# Nanobody replacements against an Adf-1-like transcription factor

The target was the Adf-1-like transcription factor of Dermacentor andersoni.

Target sequence: MTPKVSAAMLIDAVKSHPVLYDKTHHLYKDTYHKNEIWAKIAEELGVSSALCQKKFKNLKDTFTKTKNQIRDSMKSGAGAHDVPLVKWKHFEAMTGIMEAVYQEPILCSNLEFGSFDG

Starting nanobody, numbered sequentially: QVQLQESGGGLVQPGGSLRLSCAASGDIVEFLFSGWYRQAPGHQRELVAVKLSEKISDYTESVKGRFTISRDNARKMVYLQMNSLKPEDTAVYYCNAFVGPDGVTEGLLYKYWGQGTQVTVSS

The two are predicted to dock like this:
């Protein structure tokens, strides 16, 4: 029986512990403290801390990929319907975390409002 | 079949305000990512504002602090509140949206465009 990490439960658990992702948190550089939190999360989810951390990294990577796909779809010009956008169910839940990870709103540096050809 | 219809455009004096509305109609189940574009005569259409989630909005630099995009998924509406209007804001404003099935947490979203509404800011 292979343990499975629930993305929704992991996201909620990580949100409860900003020290894991918020670089402005006063204990952000305290690796011992962060590892104890990861161990607590892992116990709550019934899996290893390594699996939790790997899954969270994958969630961050998926958010960035999804954000870029949305950006590209919004820039593609009027009337173009070549490629449907794939909705990712965790995008909303991850937005708060990722704003703290980037240390800025998702808006300016991660979504380009460059010139676009109409 | 989905249709988007803009409304709320008109003639205003500089410094005035307008609220544009974008209503989705047809066989609509979920109204998600959306944006507003504008096109002045002789210019290319430009992106003005996007709404990516309940918390994430972004704006082209020339309208930051003056324009606010919002949406109401229950009513299938997207809005653009335009304050402190300037003559350079004069354009036809278009909404777009990605629309998909209700209750779907993952799936395909299709892009739709409205017909446009004229905004004229005259000195």
């Amino acid at each position: 029986m292979t343990p499975k990490v629930s993305a929704a439960m992991l996201i909620d658990a990580v949100k409860s512990h900003p020290v894991l992702y918020d670089k402005t948190h006063h204990l952000y550089k305290d690796t011992y403290h962060k590892n104890e939190i990861w161990a607590k999360i892992a116990e709550e989810l019934g899996v290893s801390s390594a699996l939790c951390q790997k899954k969270f990294k994958n969630l961050k990577d998926t958010f960035t990929k999804t954000k870029n796909q949305i950006r590209d779809s919004m820039k593609s010009g009027a009337g173009a319907h070549d490629v449907p956008l794939v909705k990712w169910k965790h995008f909303e839940a991850m937005t708060g975390i990722m704003e703290a990870v980037y240390q800025e709103p998702i808006l300016c540096s991660n979504l380009e409002f460059g010139s676009f050809d109409g | 079949q989905v249709q988007l219809q803009e409304s709320g455009g008109g003639l205003v004096q500089p410094g005035g305000s307008l609220r544009l509305s974008c209503a989705a109609s047809g066989d609509i189940v979920e109204f998600l990512f959306s944006g507003w574009y504008r096109q002045a005569p002789g210019h290319q259409r430009e992106l003005v504002a996007v709404k990516l989630s309940e918390k994430i909005s972004d704006y082209t630099e020339s309208v930051k602090g003056r324009f606010t995009i919002s949406r109401d998924n229950a009513r299938k509406m997207v809005y653009l509140q335009m304050n402190s209007l300037k003559p350079e804001d004069t354009a036809v404003y278009y909404c777009n949206a990605f629309v998909g099935p209700d209750g779907v947490t993952e799936g395909l979203l299709y892009k739709y465009w409205g017909q446009g509404t004229q905004v004229t800011v005259s000195s």

All the structures and binding effects here came from prediction, not measurement.

## Phe for Val50, Lys for Tyr59, Tyr for Phe98

We begin with a nanobody carrying phenylalanine in place of Val50, lysine in place of Tyr59 and tyrosine in place of Phe98. On the target, Val50 had touched Met74 and Phe113, Tyr59 had grazed Phe113, and Phe98 had met Ser73 and Leu85.

This candidate's predicted binding underperformed the starting design, our running best. No reliable pose emerged; the larger side chains at 50 and 98 may have crowded the interface.

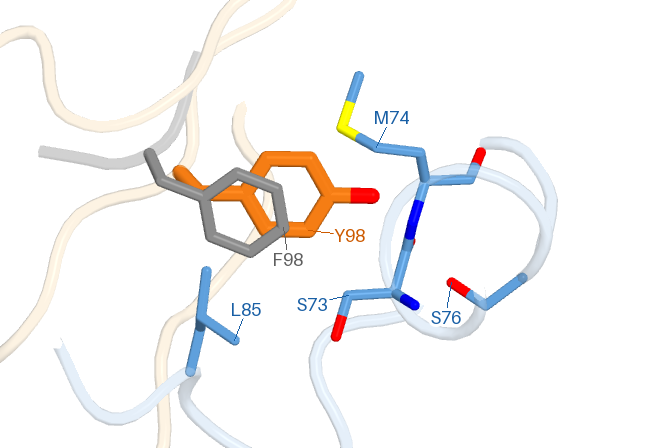
Tyrosine in place of Phe98 near target Ser73, Met74 and Leu85, with old side chains gray, new ones orange and target residues blue. Each close-up shows one of several predicted models, with close polar atoms joined by dashes; a bond that most other predictions lack is treated as absent in the text.

## Ile for Leu32, Ala for Gly35

Next came isoleucine in place of Leu32, which lay against target Lys87, and alanine in place of Gly35, which brushed target Met74.

Modelled binding was worse than that of the running best. The placement was uncertain, leaving the cause open.

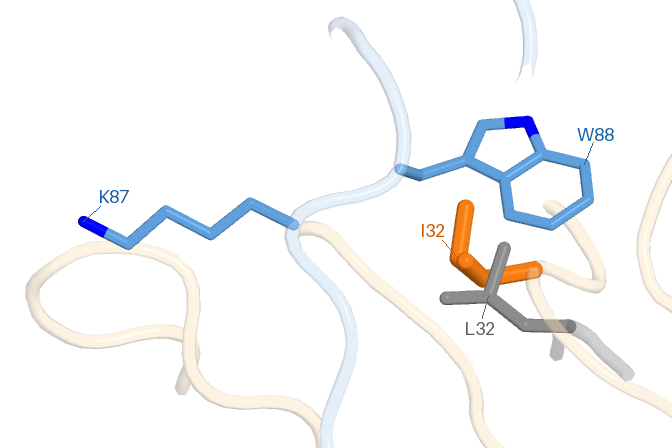
Isoleucine in place of Leu32, near target Lys87 and Trp88.

## Val for Ser53

Here CDR2 took valine in place of Ser53, which rested on target Glu92.

Affinity was estimated to be higher than that of the running best, so we carried valine forward. It kept Glu92 and reached target Phe91, plausibly adding nonpolar contact in this pose.

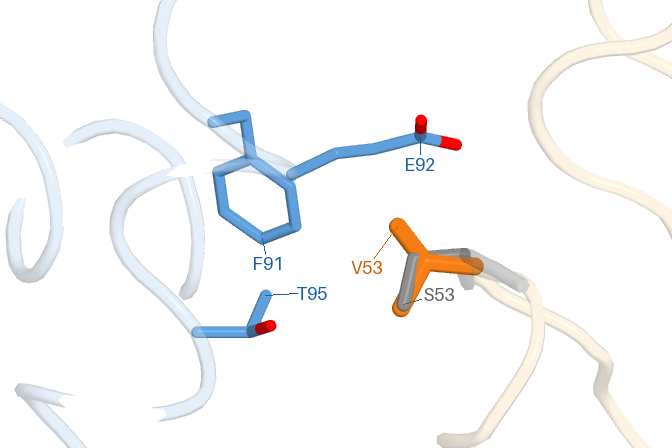
Valine in place of Ser53, near target Phe91, Glu92 and Thr95.

## Thr for Val50, Pro for Gly107

This candidate had threonine in place of Val50, a neighbor of target Met74, and proline in place of Gly107, whose backbone hydrogen-bonded to that of target Lys87.

Its predicted binding fell far below the running best, with no dependable pose. Proline lacks an amide hydrogen and may have disrupted the backbone pairing, though threonine's polarity could also have mattered.

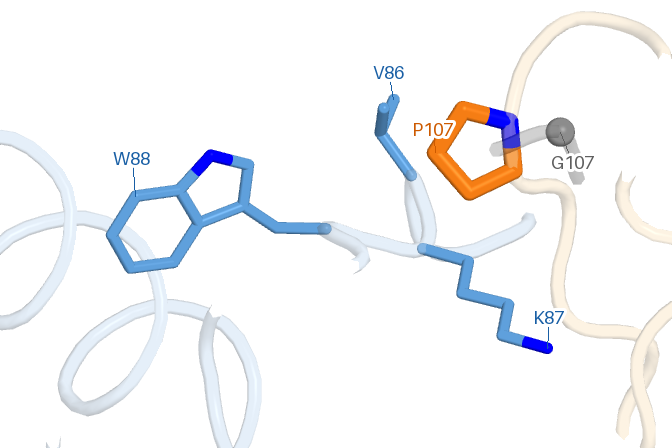
Proline in place of Gly107, near target Val86, Lys87 and Trp88.

## Gly for Ser57, Leu for Phe98, Arg for Val104

Now consider glycine in place of Ser57, leucine in place of Phe98 and arginine in place of Val104. On the target, Ser57 had skimmed Leu107, Phe98 had covered Ser73, Met74 and Leu85, and Val104 had made a backbone hydrogen bond with Lys87.

Computed binding was much worse than that of the running best, and the pose was unresolved. Perhaps leucine fitted less well than the ring, or Lys87 repelled arginine.

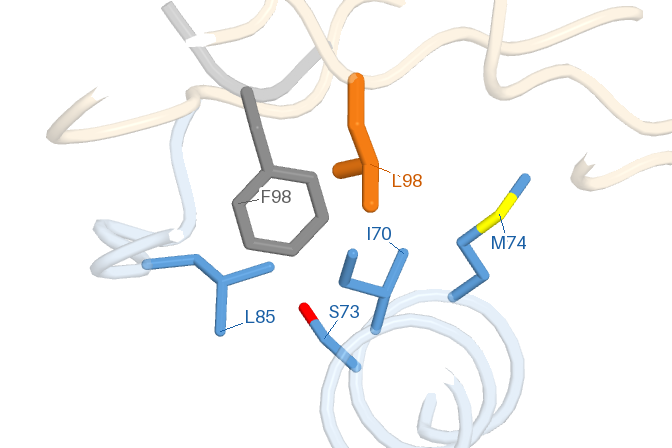
Leucine in place of Phe98, near target Ile70, Ser73, Met74 and Leu85.

## Val for Leu32, Met for Leu52

Then came valine in place of Leu32 and methionine in place of Leu52. Those leucines had touched target Lys87 and Ile70, respectively.

Estimated affinity was far lower than that of the running best, without a trustworthy pose. Like isoleucine earlier, valine branches near the backbone, which may not suit position 32, but neither was tested alone.

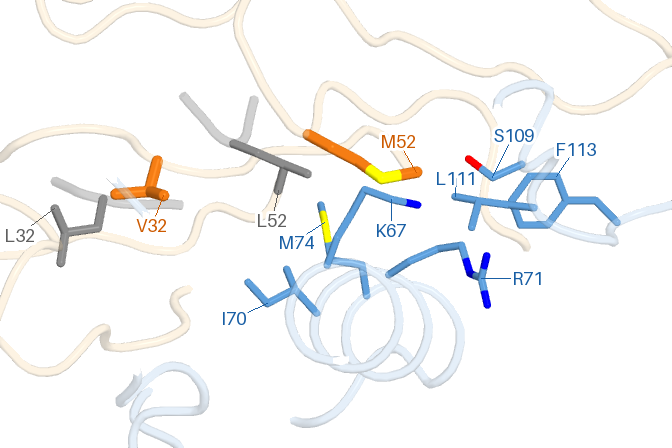
Methionine in place of Leu52 and valine in place of Leu32, with target Lys67, Ile70, Arg71 and Met74.

## Tyr for Leu52, Tyr for Asp58, Ile for Asn96

This candidate combined tyrosine in place of Leu52, tyrosine in place of Asp58 and isoleucine in place of Asn96. On the target, Leu52 had contacted Ile70, Asp58 had met Leu107 and Leu111, and Asn96 had barely reached Met74.

Its predicted binding outperformed the running best, and all three were kept. The pose shifted: Tyr52 lay on target Lys67 and Ile70, Tyr58 on Arg71, and Ile96 on Met74. The binder's Tyr37 lost its hydrogen bond to Met74, while its Lys55 gained one to target Glu99. Fuller packing along the target helix probably helped, though the credit cannot be divided.

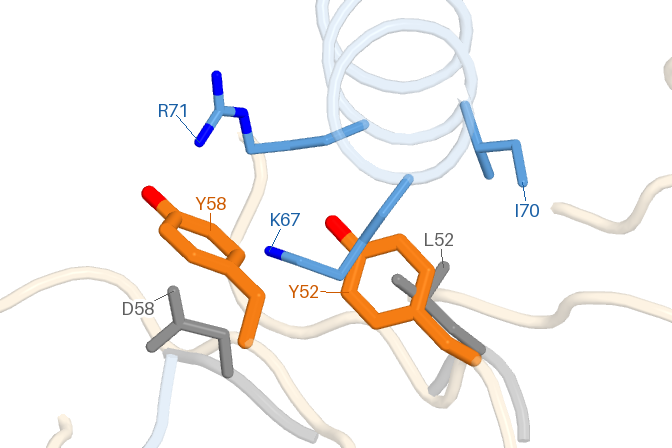
Tyrosines in place of Asp58 and Leu52, near target Lys67, Ile70 and Arg71.

## Leu for Ile56, Phe for Leu108, Thr for Lys111

Next were leucine in place of Ile56, phenylalanine in place of Leu108 and threonine in place of Lys111. Ile56 had nestled among target Phe63, Met98, Glu99 and Tyr102. Leu108 had touched target Pro84 and Val86, and Lys111 had hydrogen-bonded to target Ser73, Ser76 and Gly77.

Modelled binding was far worse than that of the running best, with no convincing placement. Threonine was probably too short for lysine's bonds, and the other replacements may have disturbed packing.

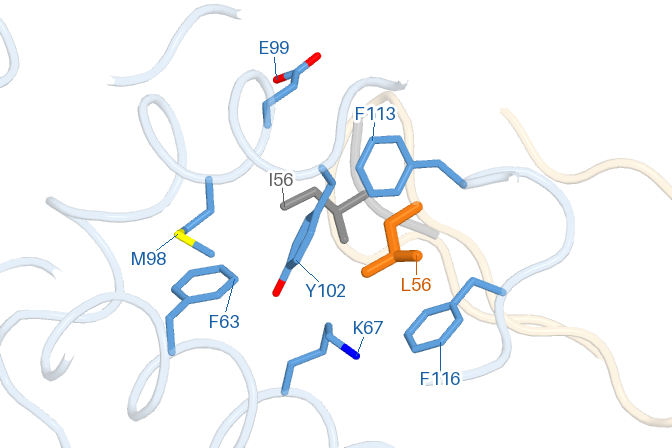
Leucine in place of Ile56, near target Phe63, Met98, Glu99 and Tyr102.

## Tyr for Phe33, Ser for Val53, Glu for Lys55

Here we had tyrosine in place of Phe33, serine in place of Val53 and glutamate in place of Lys55. On the target, Phe33 had touched Ile70 and Phe91, Val53 had met Thr95 and Glu99, and Lys55 had bonded to Glu99.

Affinity was estimated to be higher than that of the running best, which this candidate succeeded. Tyr33 added target Leu85, Ser53 kept Thr95, and Glu55 hydrogen-bonded to Thr95 and the backbone of Gly114. These gains may explain the result, and valine seemed dispensable in the shifted pose.

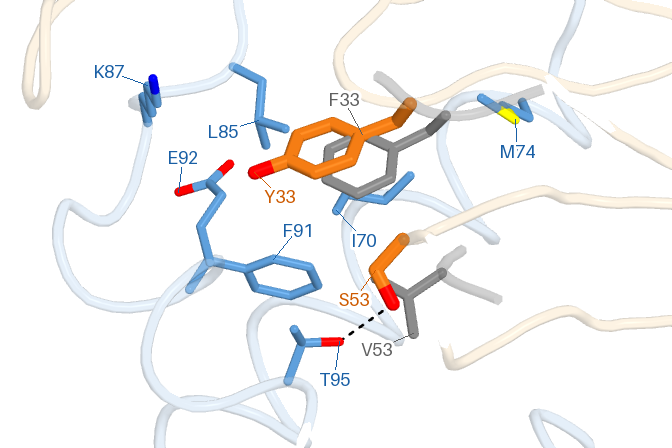
Tyrosine in place of Phe33 and serine in place of Val53, near target Ile70, Leu85, Phe91 and Thr95.

## Val for Tyr33, His for Glu55

The following candidate had valine in place of Tyr33, which spanned target Ile70, Leu85 and Phe91, and histidine in place of Glu55, which gripped target Thr95.

Its predicted binding badly underperformed the running best. The pose moved, Val33 merely grazed target Met74, and His55 found no lasting partner. Losing both the aromatic packing and the hydrogen bonds was the likely cost.

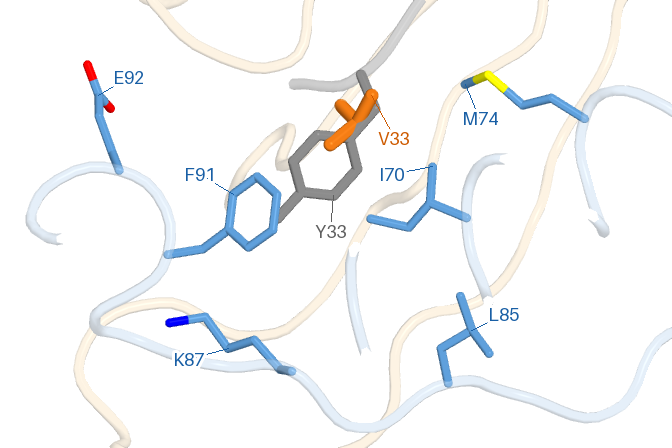
Valine in place of Tyr33, near target Ile70, Met74, Leu85 and Phe91.

## Gln for Phe98, Gly for Lys111

CDR3 then took glutamine in place of Phe98 and glycine in place of Lys111. Phe98 had contacted target Ile70, Ser73, Met74 and Leu85, while Lys111 had bonded to target Ser73 and Gly77.

Computed binding was much worse than that of the running best, and no clear pose formed. Presumably glutamine suited the greasy patch poorly, and glycine offered no side chain for bonding.

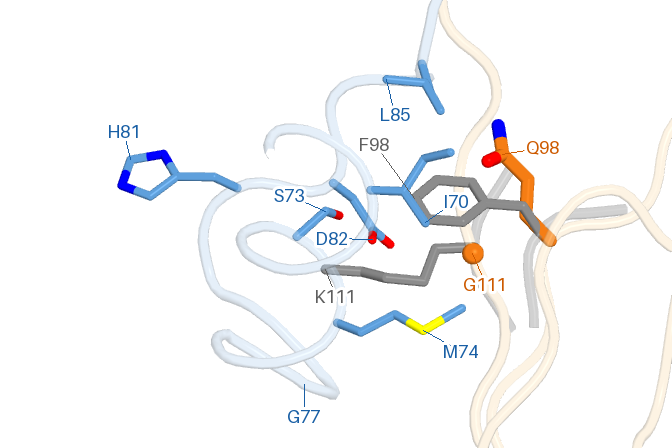
Glutamine in place of Phe98 and glycine in place of Lys111, near target Ser73, Met74, Gly77 and Leu85.

## His for Ile56, Trp for Leu109

Now take histidine in place of Ile56, from the target's Phe63 and Tyr102 pocket, and tryptophan in place of Leu109, which paired backbones with target Leu85 and touched Lys87.

Estimated affinity was far lower than that of the running best. The pose was doubtful, but either ring may have been the wrong shape for its site.

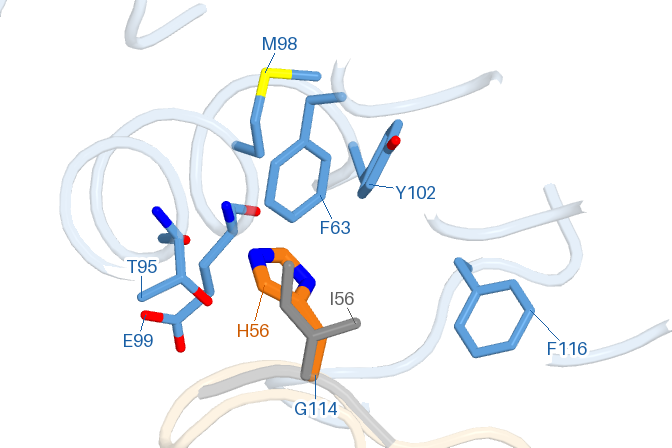
Histidine in place of Ile56, near target Phe63, Met98 and Tyr102.

## Leu for Ile56, Leu for Tyr58, Asn for Ile96

This candidate carried leucine in place of Ile56, leucine in place of Tyr58 and asparagine in place of Ile96. On the target, Ile56 had filled that same pocket, Tyr58 had by now settled against Asp117, and Ile96 had touched Met74 and Gly77.

Its predicted binding trailed the running best by a wide margin, without a credible pose. The pocket may prefer isoleucine's branching, and asparagine probably gave up nonpolar contact.

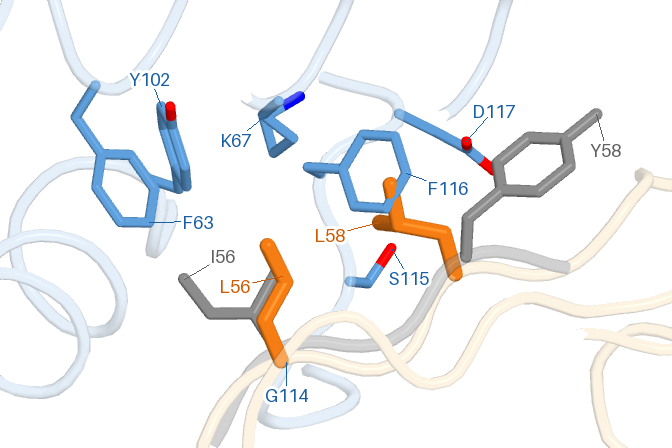
Leucines in place of Ile56 and Tyr58, near target Phe63, Tyr102 and Asp117.

## Ile for Glu55, Val for Ile56, Glu for Leu109

Then came isoleucine in place of Glu55, valine in place of Ile56 and glutamate in place of Leu109. Their respective target partners had included Thr95, Phe63 and Leu85.

Modelled binding was far worse than that of the running best, and the placement was unsettled. A lost side-chain hydrogen bond, an underfilled pocket or a charge beside Leu85 could each have contributed.

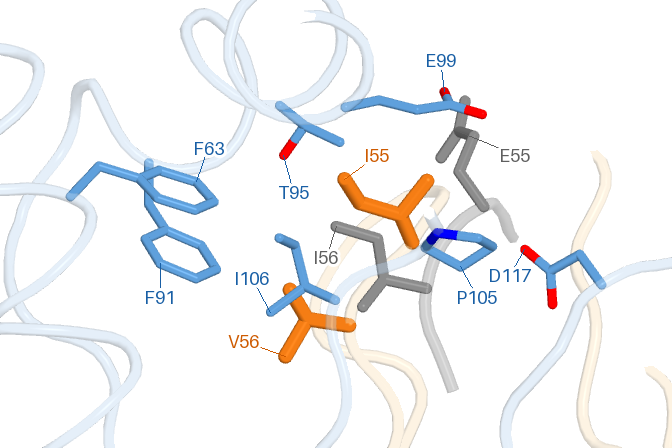
Isoleucine in place of Glu55 and valine in place of Ile56, near target Phe63, Thr95 and Glu99.

## Ile for Phe98, Phe for Leu109, Asp for Tyr110

Here CDR3 had isoleucine in place of Phe98, phenylalanine in place of Leu109 and aspartate in place of Tyr110. Phe98 and Leu109 had shared target Leu85, and Tyr110 had leaned on target Pro84.

Affinity was estimated to be much lower than that of the running best. No pose was secure; reshaping the cover over this nonpolar loop may have spoiled the fit.

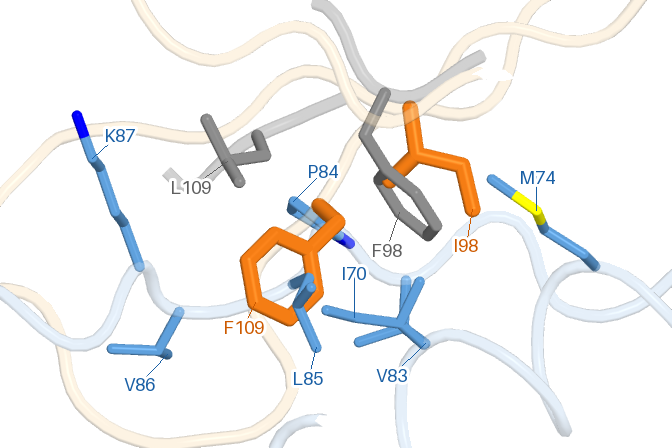
Phenylalanine in place of Leu109 and isoleucine in place of Phe98, near target Met74, Pro84 and Leu85.

## Asp for Tyr58, Pro for Thr105

This candidate had aspartate in place of Tyr58, which touched target Asp117, and proline in place of Thr105, which skimmed target Lys87, Trp88 and Lys89.

Its predicted binding outperformed the running best, and both replacements stayed. Asp58 formed a salt bridge with target Lys67, a partner it had lacked before the pose shifted, and the binder's Glu30 regained its bridge to target Lys87. Pro105 made no stable contact. Charge pairing probably helped, although proline may also have stiffened CDR3.

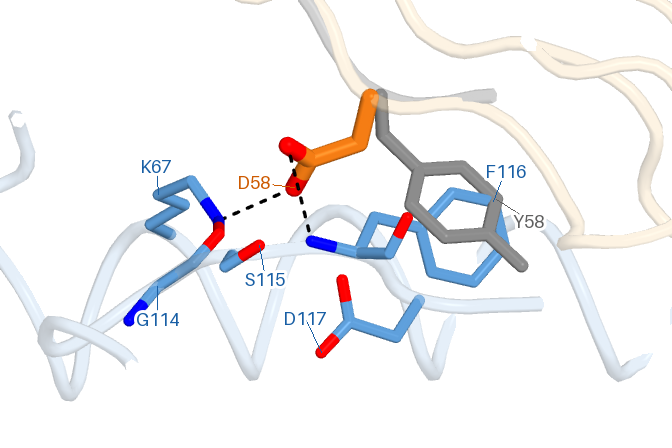
Aspartate in place of Tyr58, near target Lys67 and Asp117.

## What this target wants

That candidate was the best overall, with a confidently modelled interface and predicted binding far better than at the start.

Final nanobody: QVQLQESGGGLVQPGGSLRLSCAASGDIVEFLYSGWYRQAPGHQRELVAVKYSEEISDYTESVKGRFTISRDNARKMVYLQMNSLKPEDTAVYYCIAFVGPDGVPEGLLYKYWGQGTQVTVSS

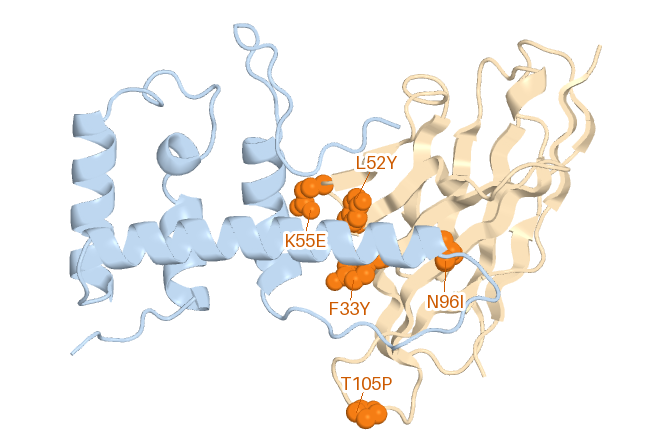
The final complex, with the target pale blue, the binder pale orange and side chains that differ from the start as orange spheres.

The predictions favored aromatics at binder positions 33, 52 and 98 around target Ile70, aliphatic Val50 and Ile96 against target Met74, and Ile56 in the pocket lined by target Phe63, Met98 and Tyr102. They favored the binder's Gly107 and Leu109 for backbone pairing with target Lys87 and Leu85. Around this core, the binder's Glu30 and Asp58 met target Lys87 and Lys67, its Glu55 bonded to target Thr95, and its Lys111 to target Ser73 and Ser76.

They disfavored candidates that put proline at 107, shrank Tyr33 or Lys111, or replaced Leu32, Val50, Ile56, Phe98 or Leu109, even conservatively. Those replacements always came in combination, so each warning remains an inference.